Designing a minibinder against a bacterial YjbQ family protein

How does a small protein grip a surface that combines the exposed edge of a β-strand, the side of a helix and loops bearing acidic side chains? Backbone groups need hydrogen-bond partners, nonpolar atoms need cover, and charges are costly to take out of water. This site on a bacterial YjbQ family protein poses all these problems at once.

Target sequence: MHKLAVQTERKTQLLDITAEVGQAVKGAAGGAAVVFVPHTTAGIVLQASGEGATAVAADLEAALEQLVDEAWSWQHTTEGDRNPWAHVRSALTASSITIPLEDGELALGDLQTIFLCEFEGPRERKIYVTVI

Starting binder, 94 residues: GARERFRRLVRLLYRRFSDEASVFYNLARGYVKVIVVEPAEDDDDEVVYLFSSLTVYLEGDELKVEESIPPPLSERMKAVLRRAKALVERFIAQ

Co-folded model of the target and the binder:
Amino acid sequence: MHKLAVQTERKTQLLDITAEVGQAVKGAAGGAAVVFVPHTTAGIVLQASGEGATAVAADLEAALEQLVDEAWSWQHTTEGDRNPWAHVRSALTASSITIPLEDGELALGDLQTIFLCEFEGPRERKIYVTVI
Amino acid sequence: GARERFRRLVRLLYRRFSDEASVFYNLARGYVKVIVVEPAEDDDDEVVYLFSSLTVYLEGDELKVEESIPPPLSERMKAVLRRAKALVERFIAQ
Repeated sequence: MHKLAVQTERKTQLLDITAEVGQAVKGAAGGAAVVFVPHTTAGIVLQASGEGATAVAADLEAALEQLVDEAWSWQHTTEGDRNPWAHVRSALTASSITIPLEDGELALGDLQTIFLCEFEGPRERKIYVTVI
Repeated sequence: GARERFRRLVRLLYRRFSDEASVFYNLARGYVKVIVVEPAEDDDDEVVYLFSSLTVYLEGDELKVEESIPPPLSERMKAVLRRAKALVERFIAQ
């Protein structure tokens, strides 16, 4: 298992980690990579890369913020707790994805991009990559 | 046009940084990323790979810059990314 660390720069951010994951699995013997986000206020998605690397990411950032209203009545509000909407936004995405490997390379479609979804940034976030 | 300008930037970044960083690019999607990786330890038995990066992407006719720089950053990682950022900023200003 490879443990990666990346830095997010905004409260809500979809960060393209495709190159980082690809570098971590390069040349590995195995049929698939499991990419896991070990955080309750972050997630992972596979989505299209439009014109420029983050055009779809900006749309998703806006949509996910809009779908979960921070002004709702929240139970998770005690001092020191994380933002409750970040937990819900995380639950709307995945905690892990599995990507086939072909000759030590991620078998992603032409437009598929691996996005780390940050919902309580900026933060250092870990990503676990296991080849199986 | 904007695509040709972007290709020149990609060639420049690759030429200047491919020996000390990973330069990942996709010309069709209009993006280039300079990646510096260093191992660190989270605890006694665990190696964590710290990824820092500078990304330039083409959005319409504009070049946009995005950084991912984990603290603490080693002097080597700082030097590489600062030089890459300075090069990109000069390129955009032309």

All structures and effects on binding here are a computer model's predictions, presumably reasonable but never measured.

At the start, binder Tyr49 and Phe51 pair through their backbones with the target strand at Lys3 and Ala5, while binder Phe24, Lys33 and Ile35 meet the target helix around Ala19 and Glu20. Every mutation is in the binder. Each candidate is made from the parent, the best design so far, and ranked against it.

1. Q: Binder Asp43 has no lasting contact with the target, and Pro70, in a loop, rests on target Gln7. What does Asp43→Glu + Pro70→Leu do? A: The candidate ranks higher and becomes the parent. Glu43 remains free, while Leu70 spreads across target Ala5, Val6, Gln7 and Glu124. Binder Glu66 loses its hydrogen bond to target Gln13. Leucine's broader nonpolar cover is a plausible reason for the gain, although the mutations are not tested separately.

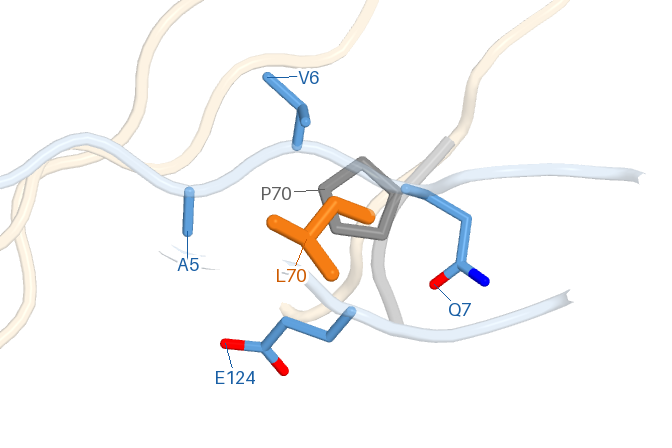
Pro70→Leu beside target Ala5, Val6, Gln7 and Glu124, with the old side chain gray, the new one orange and target residues blue. In every panel, a dashed line is a polar contact in that particular model; a bond that most other predictions lack is treated as absent in the text.

2. Q: Binder loop residue Arg29 lies against target Leu111 and hydrogen-bonds to target Thr113, while Glu46, on the binder's third strand, forms a salt bridge with target Lys3. What if both charges reverse, with Arg29→Asp + Glu46→Arg? A: It ranks lower, and the parent stays. Asp29 shifts to target Ser49 and Gly50, bonding to the latter's backbone. Arg46 puts a positive charge near target Lys3, and this exchange of attraction for repulsion probably contributes.

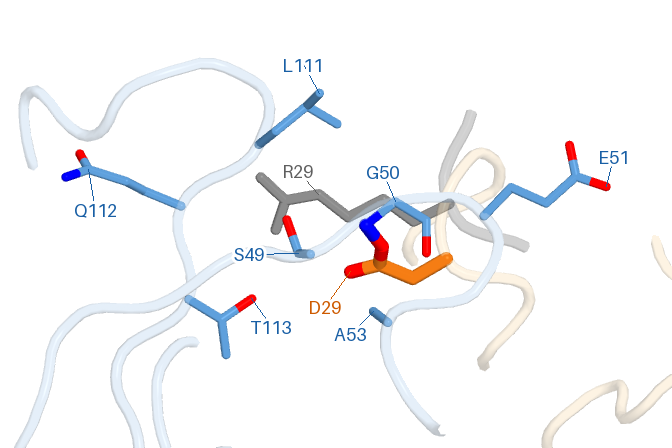
Arg29→Asp, with target residues including Ser49, Gly50, Leu111 and Thr113.

3. Q: Binder Arg29 therefore still meets target Leu111 and Thr113. How does Arg29→Lys fare alone? A: Lysine ranks higher and is carried forward. It keeps both partners, lies more closely against target Thr113 and adds a salt bridge to target Asp16. Its compact charged tip may suit this spot better than arginine's broad one, although the bridge comes and goes in later models.

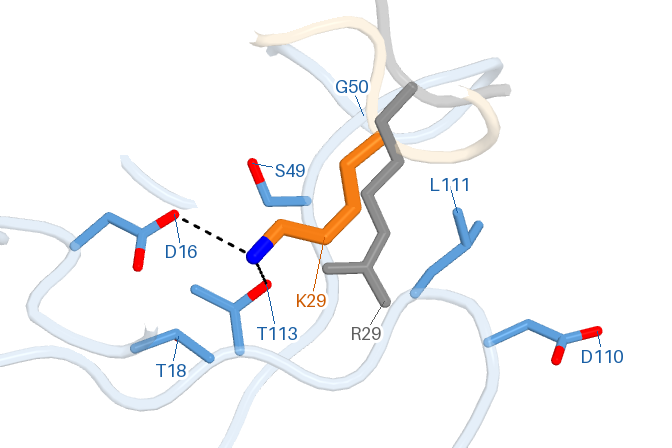
Arg29→Lys, with target residues including Asp16, Leu111 and Thr113.

4. Q: Binder loop residue Ala28 only grazes target Gly50, Glu51 and Leu111. Lys33, on the binder's second strand, bonds to the backbone of target Asp16 and pairs with target Glu20. What follows from Ala28→Leu + Lys33→Met? A: The candidate ranks far lower and is dropped. Leu28 settles against target Asp110 and Leu111, but Met33 merely brushes the helix, and binder Ile35 leaves target Ala19. Methionine cannot replace lysine's charged amino group, which likely costs more than the new packing returns.

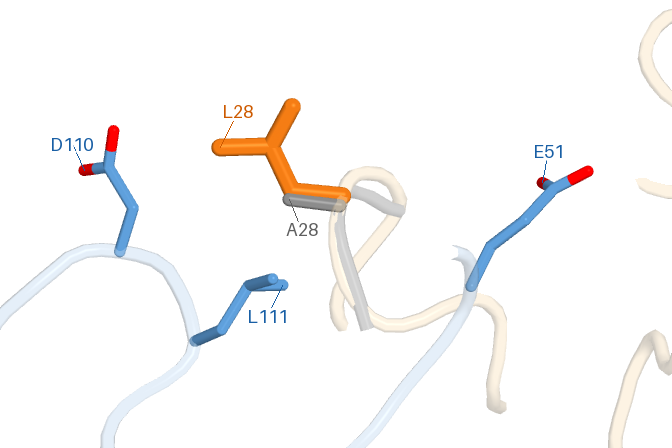
Ala28→Leu near target Glu51, Asp110 and Leu111.

5. Q: Binder Ala28 still skims the target loops, and Ile35, on the second strand, covers target Ala19 and Glu20. What about Ala28→Lys + Ile35→Leu? A: This pair ranks higher, and both are kept. Lys28 forms a salt bridge with target Asp110, while Leu35 covers the same helix residues as before. The new charge pair is the more visible explanation, but leucine's shape could also help.

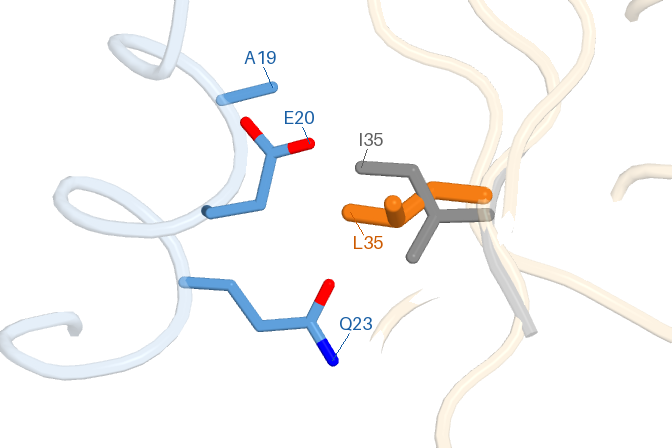
Ile35→Leu beside target Ala19, Glu20 and Gln23.

6. Q: Asn26, on the binder's first strand, scarcely reaches target Asp110, and binder loop residue Pro72 has no regular partner. Does Asn26→Phe + Pro72→Asn matter? A: It does: the candidate ranks higher and is the new parent. Phe26 makes no lasting contact, and Asn72 just grazes target Glu124. Elsewhere, binder Tyr31 gains a hydrogen bond to target Asp16 and binder Phe51 reaches target Gln23, while the intermittent bond from binder Glu66 to target Gln13 drops out. The mutated residues' own contacts do not explain the gain.

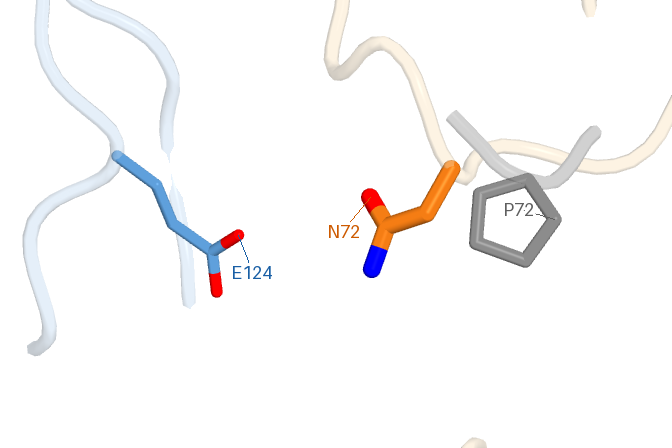
Pro72→Asn near target Glu124.

7. Q: Glu38, on the binder's second strand, has no steady partner, and Glu67, on the fourth, brushes target Glu9. Where does Glu38→Asp + Glu67→Leu land? A: Lower than the parent, so neither is kept. Contacts at both positions are much as before, but binder Phe24 and Phe51 leave target Gln23, and binder Ser68 loses its hydrogen bond to the backbone of target Gln7. The cost may come indirectly, from a shift in how the binder sits.

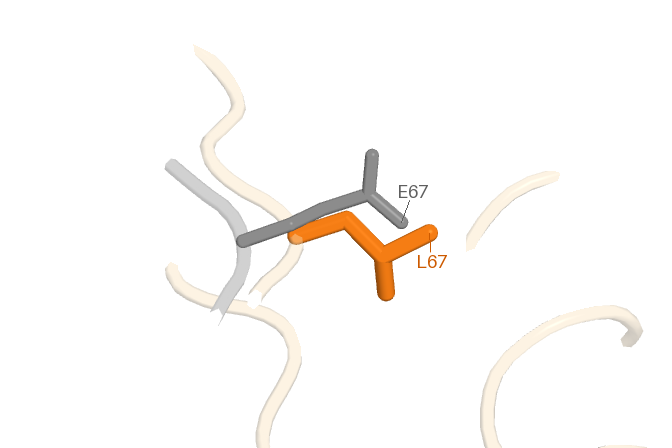
Glu67→Leu, with no target residue close enough to be drawn.

8. Q: Binder Leu70 spans target Ala5, Val6, Gln7 and Glu124. What does a bigger side chain, Leu70→Trp, bring? A: Tryptophan ranks lower, and leucine stays. The ring gives up target Gln7, which binder Pro71 now touches along with target Glu124. Binder Glu66 regains target Gln13, but binder Phe51 loses target Gln23. A large rigid ring seems to fit this patch less well than leucine.

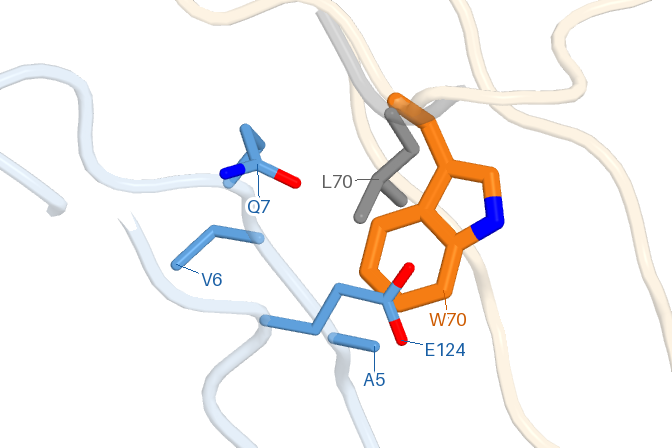
Leu70→Trp beside target Ala5, Val6, Gln7 and Glu124.

9. Q: Ser53, on the binder's third strand, lightly touches target Glu20, and binder Leu70 holds the same patch. How does Ser53→Lys + Leu70→Ser compare? A: It ranks lower and is set aside. Lys53 pairs with target Glu20 and bonds to the backbone of target Asp16. That aspartate gains a salt bridge with binder Lys33 but loses binder Tyr31. Ser70 hardly reaches target Gln7 and Glu124, so the added polar contacts may fail to repay the loss of leucine's cover.

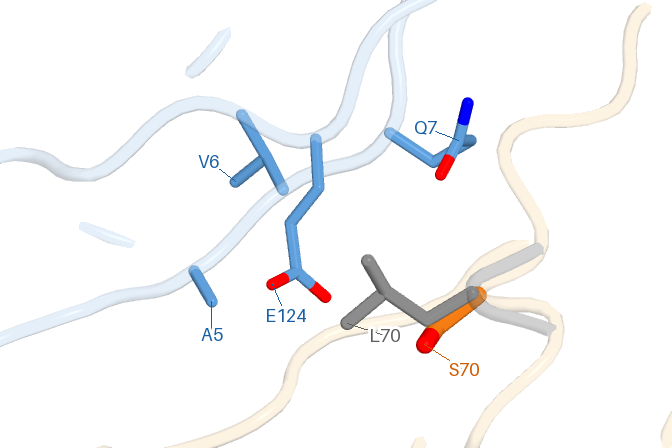
Leu70→Ser beside target Ala5, Val6, Gln7 and Glu124.

10. Q: Val23, on the binder's first strand, makes no lasting target contact. What does Val23→Ile change? A: The candidate ranks about level, and the parent is retained. Ile23 finds no partner either. Binder Ser22 loses a hydrogen bond to target Gln23, which suggests that this bond counts for little.

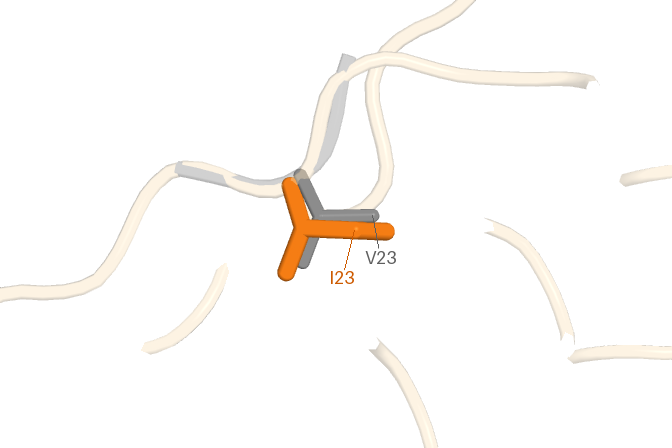
Val23→Ile, with no target residue near enough to show.

11. Q: On the binder's second strand, Tyr31 leans on and hydrogen-bonds to target Asp16, while Leu35 covers target Ala19 and Glu20. What happens with Tyr31→Glu + Leu35→Lys? A: The result ranks far lower and is discarded. Glu31 makes no lasting contact. Lys35 pairs with target Glu20, but binder Lys33 loses its own bridge to that residue, and binder Lys28 loses target Asp110. Plausibly, the acidic surface repels the glutamate while the new lysine competes for a partner already taken.

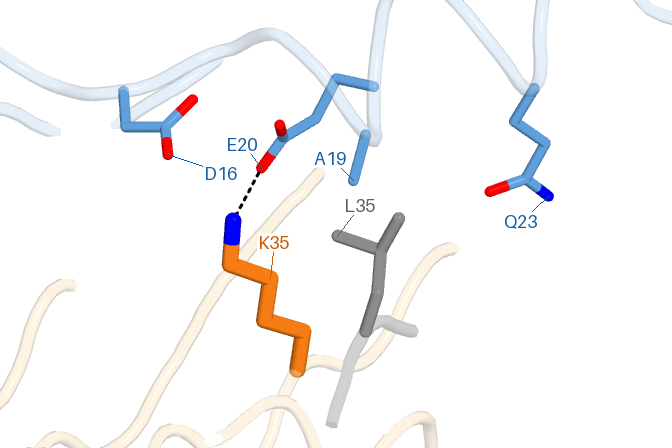
Leu35→Lys near target Asp16, Ala19, Glu20 and Gln23.

12. Q: Ser22, on the binder's first strand, hydrogen-bonds to target Gln23. Does Ser22→Asn move the ranking? A: It ranks about the same, and serine remains. Asn22 bonds to the same partner, so either small polar side chain appears to serve. Elsewhere, binder Glu59 and Glu66 reach target Thr54 and Gln13 respectively, and binder Tyr31 loses its bond to target Asp16, with no evident net effect.

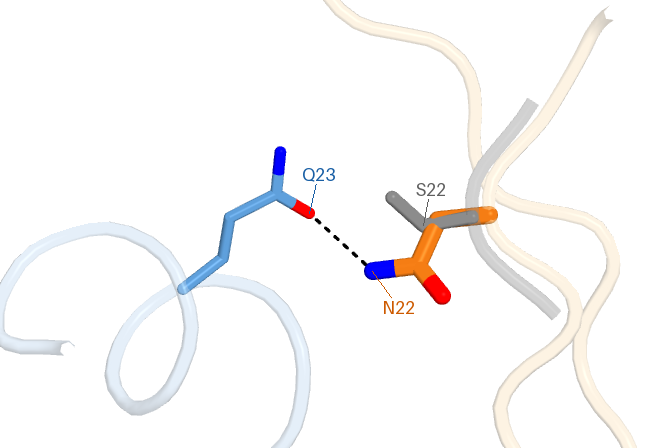
Ser22→Asn beside target Gln23.

13. Q: Binder Tyr31 engages target Asp16, and Asp42, also on the second strand, forms a salt bridge with target Lys126. What comes of Tyr31→Ile + Asp42→Ala? A: The ranking is essentially unchanged, and the parent stays. Ile31 only skims target Asp16 and Ser49, Ala42 has no partner, and binder Glu46 gains packing against target Lys3. Unless the mutations offset each other, neither the tyrosine's contacts nor that bridge seems essential.

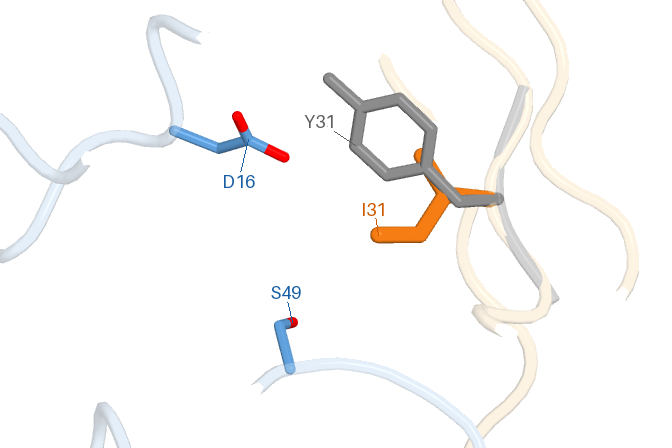
Tyr31→Ile near target Asp16 and Ser49.

14. Q: On the binder's third strand, Leu50 grazes target Ala5, while the Phe51 ring lies against target Leu4, Glu20 and Gln23. What of Leu50→Met + Phe51→Lys? A: This candidate ranks far lower and is dropped. Met50 remains peripheral. Lys51 keeps the strand pairing, still touches target Leu4, and hydrogen-bonds to target Gln23 and the backbone of target Glu20, while binder Leu35 leaves target Ala19. Placing a charge between strand and helix probably costs more than those bonds recover.

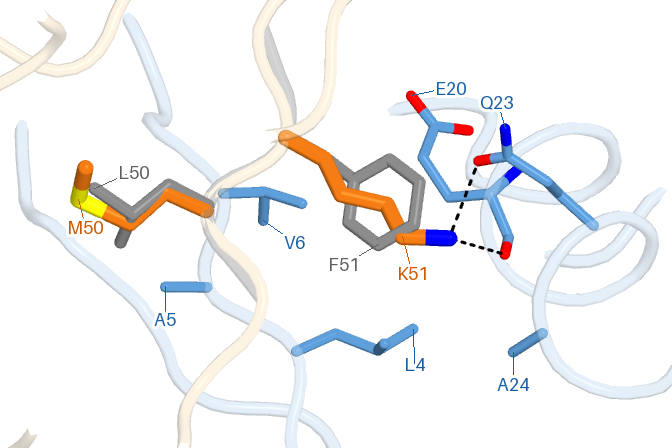
Leu50→Met + Phe51→Lys, with target residues including Leu4, Ala5, Glu20 and Gln23.

15. Q: Binder Lys33 holds target Glu20 and the backbone of target Asp16, and binder Glu67 brushes target Glu9. How does Lys33→Arg + Glu67→Ala do? A: It ranks lower, leaving the parent in place. Both new residues repeat the old contacts, but binder Phe24 loses target Gln23 and binder Ser68 loses its bond to target Gln7. These losses also occur in candidate 7, again suggesting an altered seating.

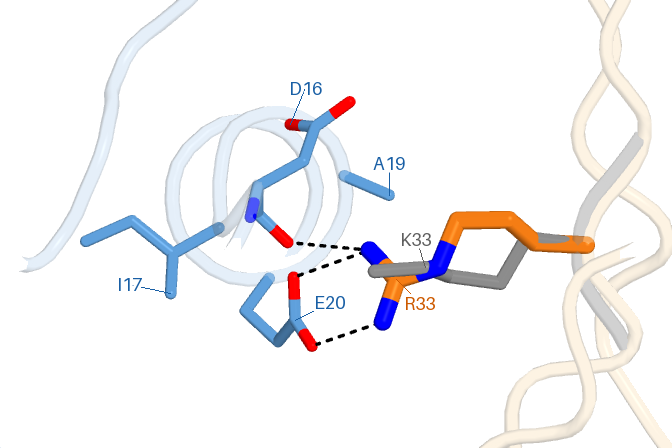
Lys33→Arg beside target Asp16, Ile17, Ala19 and Glu20.

16. Q: Binder Leu35 covers target Ala19 and Glu20, and binder Phe51 meets target Leu4, Glu20 and Gln23. What is the effect of Leu35→Ala + Phe51→Met? A: The pair ranks lower and is not kept. Ala35 no longer reaches the helix. Met51 retains the strand pairing and target Leu4 and Glu20, but misses target Gln23. Thinner packing over the helix is the likely cause.

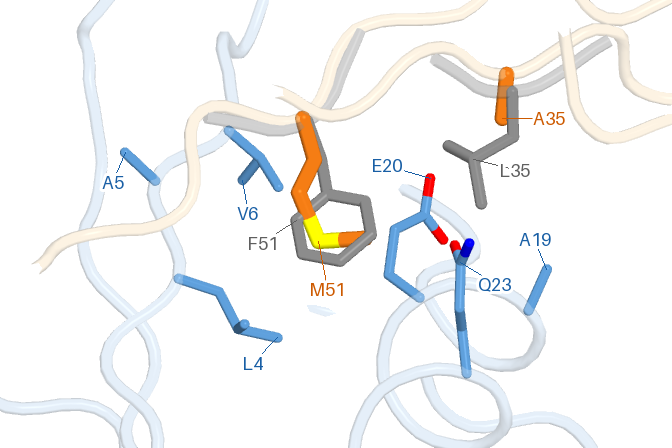
Leu35→Ala + Phe51→Met, with target residues including Leu4, Ala19, Glu20 and Gln23.

17. Q: Binder Phe51 still sits between the target's strand and helix, and Ser68, on the binder's fourth strand, bonds to the backbone of target Gln7. Where does Phe51→Ile + Ser68→Ala rank? A: Lower, so the parent stands. Ile51 keeps the strand pairing but loses target Gln23, and Ala68, lacking a hydroxyl, merely grazes target Gln7 and Glu9. Either loss could be responsible, and new contacts from binder Phe26, Lys28 and Lys29 apparently do not compensate.

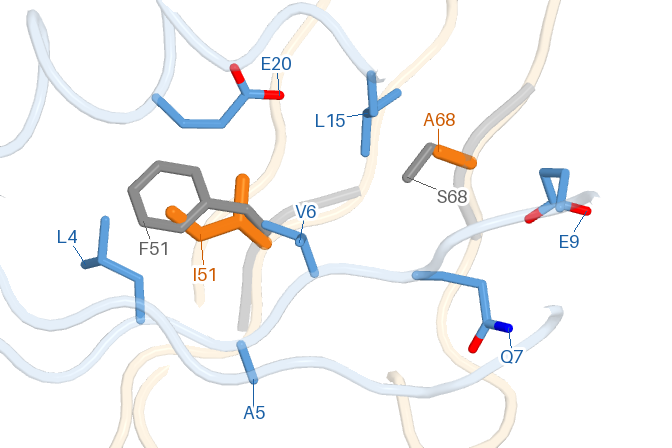
Phe51→Ile + Ser68→Ala, with target residues including Leu4, Gln7, Glu9 and Glu20.

18. Q: With binder Phe51 against target Leu4, Glu20 and Gln23, and binder Glu67 just reaching target Glu9, what does Phe51→Met + Glu67→Ala give? A: It ranks about even with the parent, which is retained. Met51 here keeps all of phenylalanine's partners, and Ala67 stays peripheral. This points toward Leu35→Ala as the liability in candidate 16 and Lys33→Arg in candidate 15, although neither is tested alone.

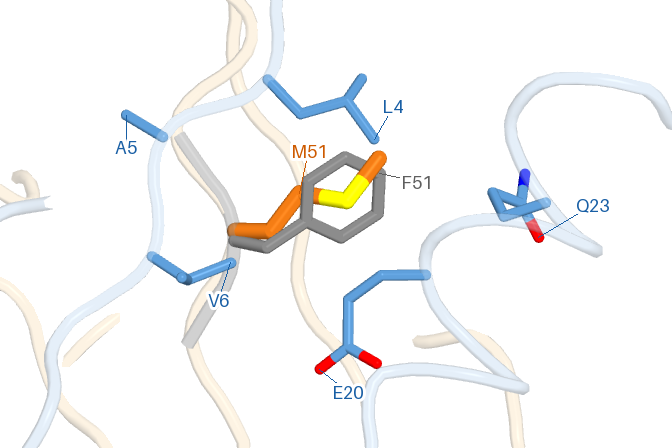
Phe51→Met, with target residues including Leu4, Ala5, Glu20 and Gln23.

The best design overall is candidate 6, which carries Asn26→Phe + Ala28→Lys + Arg29→Lys + Ile35→Leu + Asp43→Glu + Pro70→Leu + Pro72→Asn. It ranks far higher than the start, and its interface is predicted with confidence.

Final sequence: GARERFRRLVRLLYRRFSDEASVFYFLKKGYVKVLVVEPAEDEDDEVVYLFSSLTVYLEGDELKVEESILPNLSERMKAVLRRAKALVERFIAQ

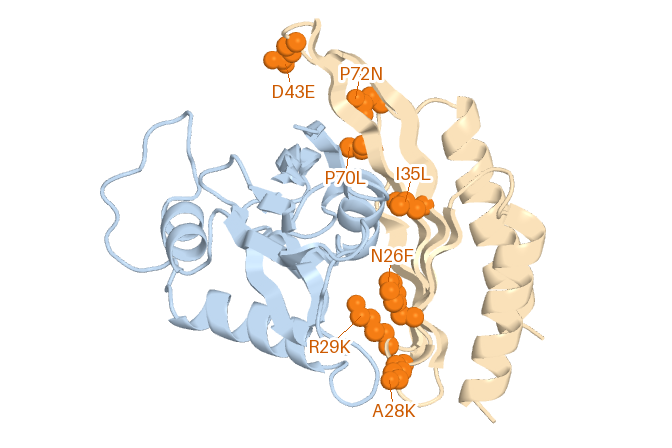
The whole final complex, with the target pale blue, the binder pale orange and the side chains that differ from the start as orange spheres.

What, then, does this target want? The predictions favor a binder strand paired with target Lys3 and Ala5, flanked by nonpolar side chains of suitable size. These are phenylalanine at binder position 51, where methionine can be tolerated, leucine at 35 over the target helix, and leucine at 70 across target Ala5 to Gln7 and Glu124.

For the acidic surface, they favor lysines at binder position 28 for target Asp110, at 29 near target Asp16 and Thr113, and at 33 for target Glu20. They also favor keeping binder Glu46 opposite target Lys3 and the binder Ser68 hydroxyl on the backbone of target Gln7. Binder positions 22, 23, 31 and 42 accept at least some change.

The predictions disfavor tryptophan at binder position 70. On the less certain evidence of paired mutations, they also advise against very small side chains at 35 or 70, lysine at 35 or 51, acidic residues at 29 or 31, a positive charge at 46, and replacing the lysine at 33.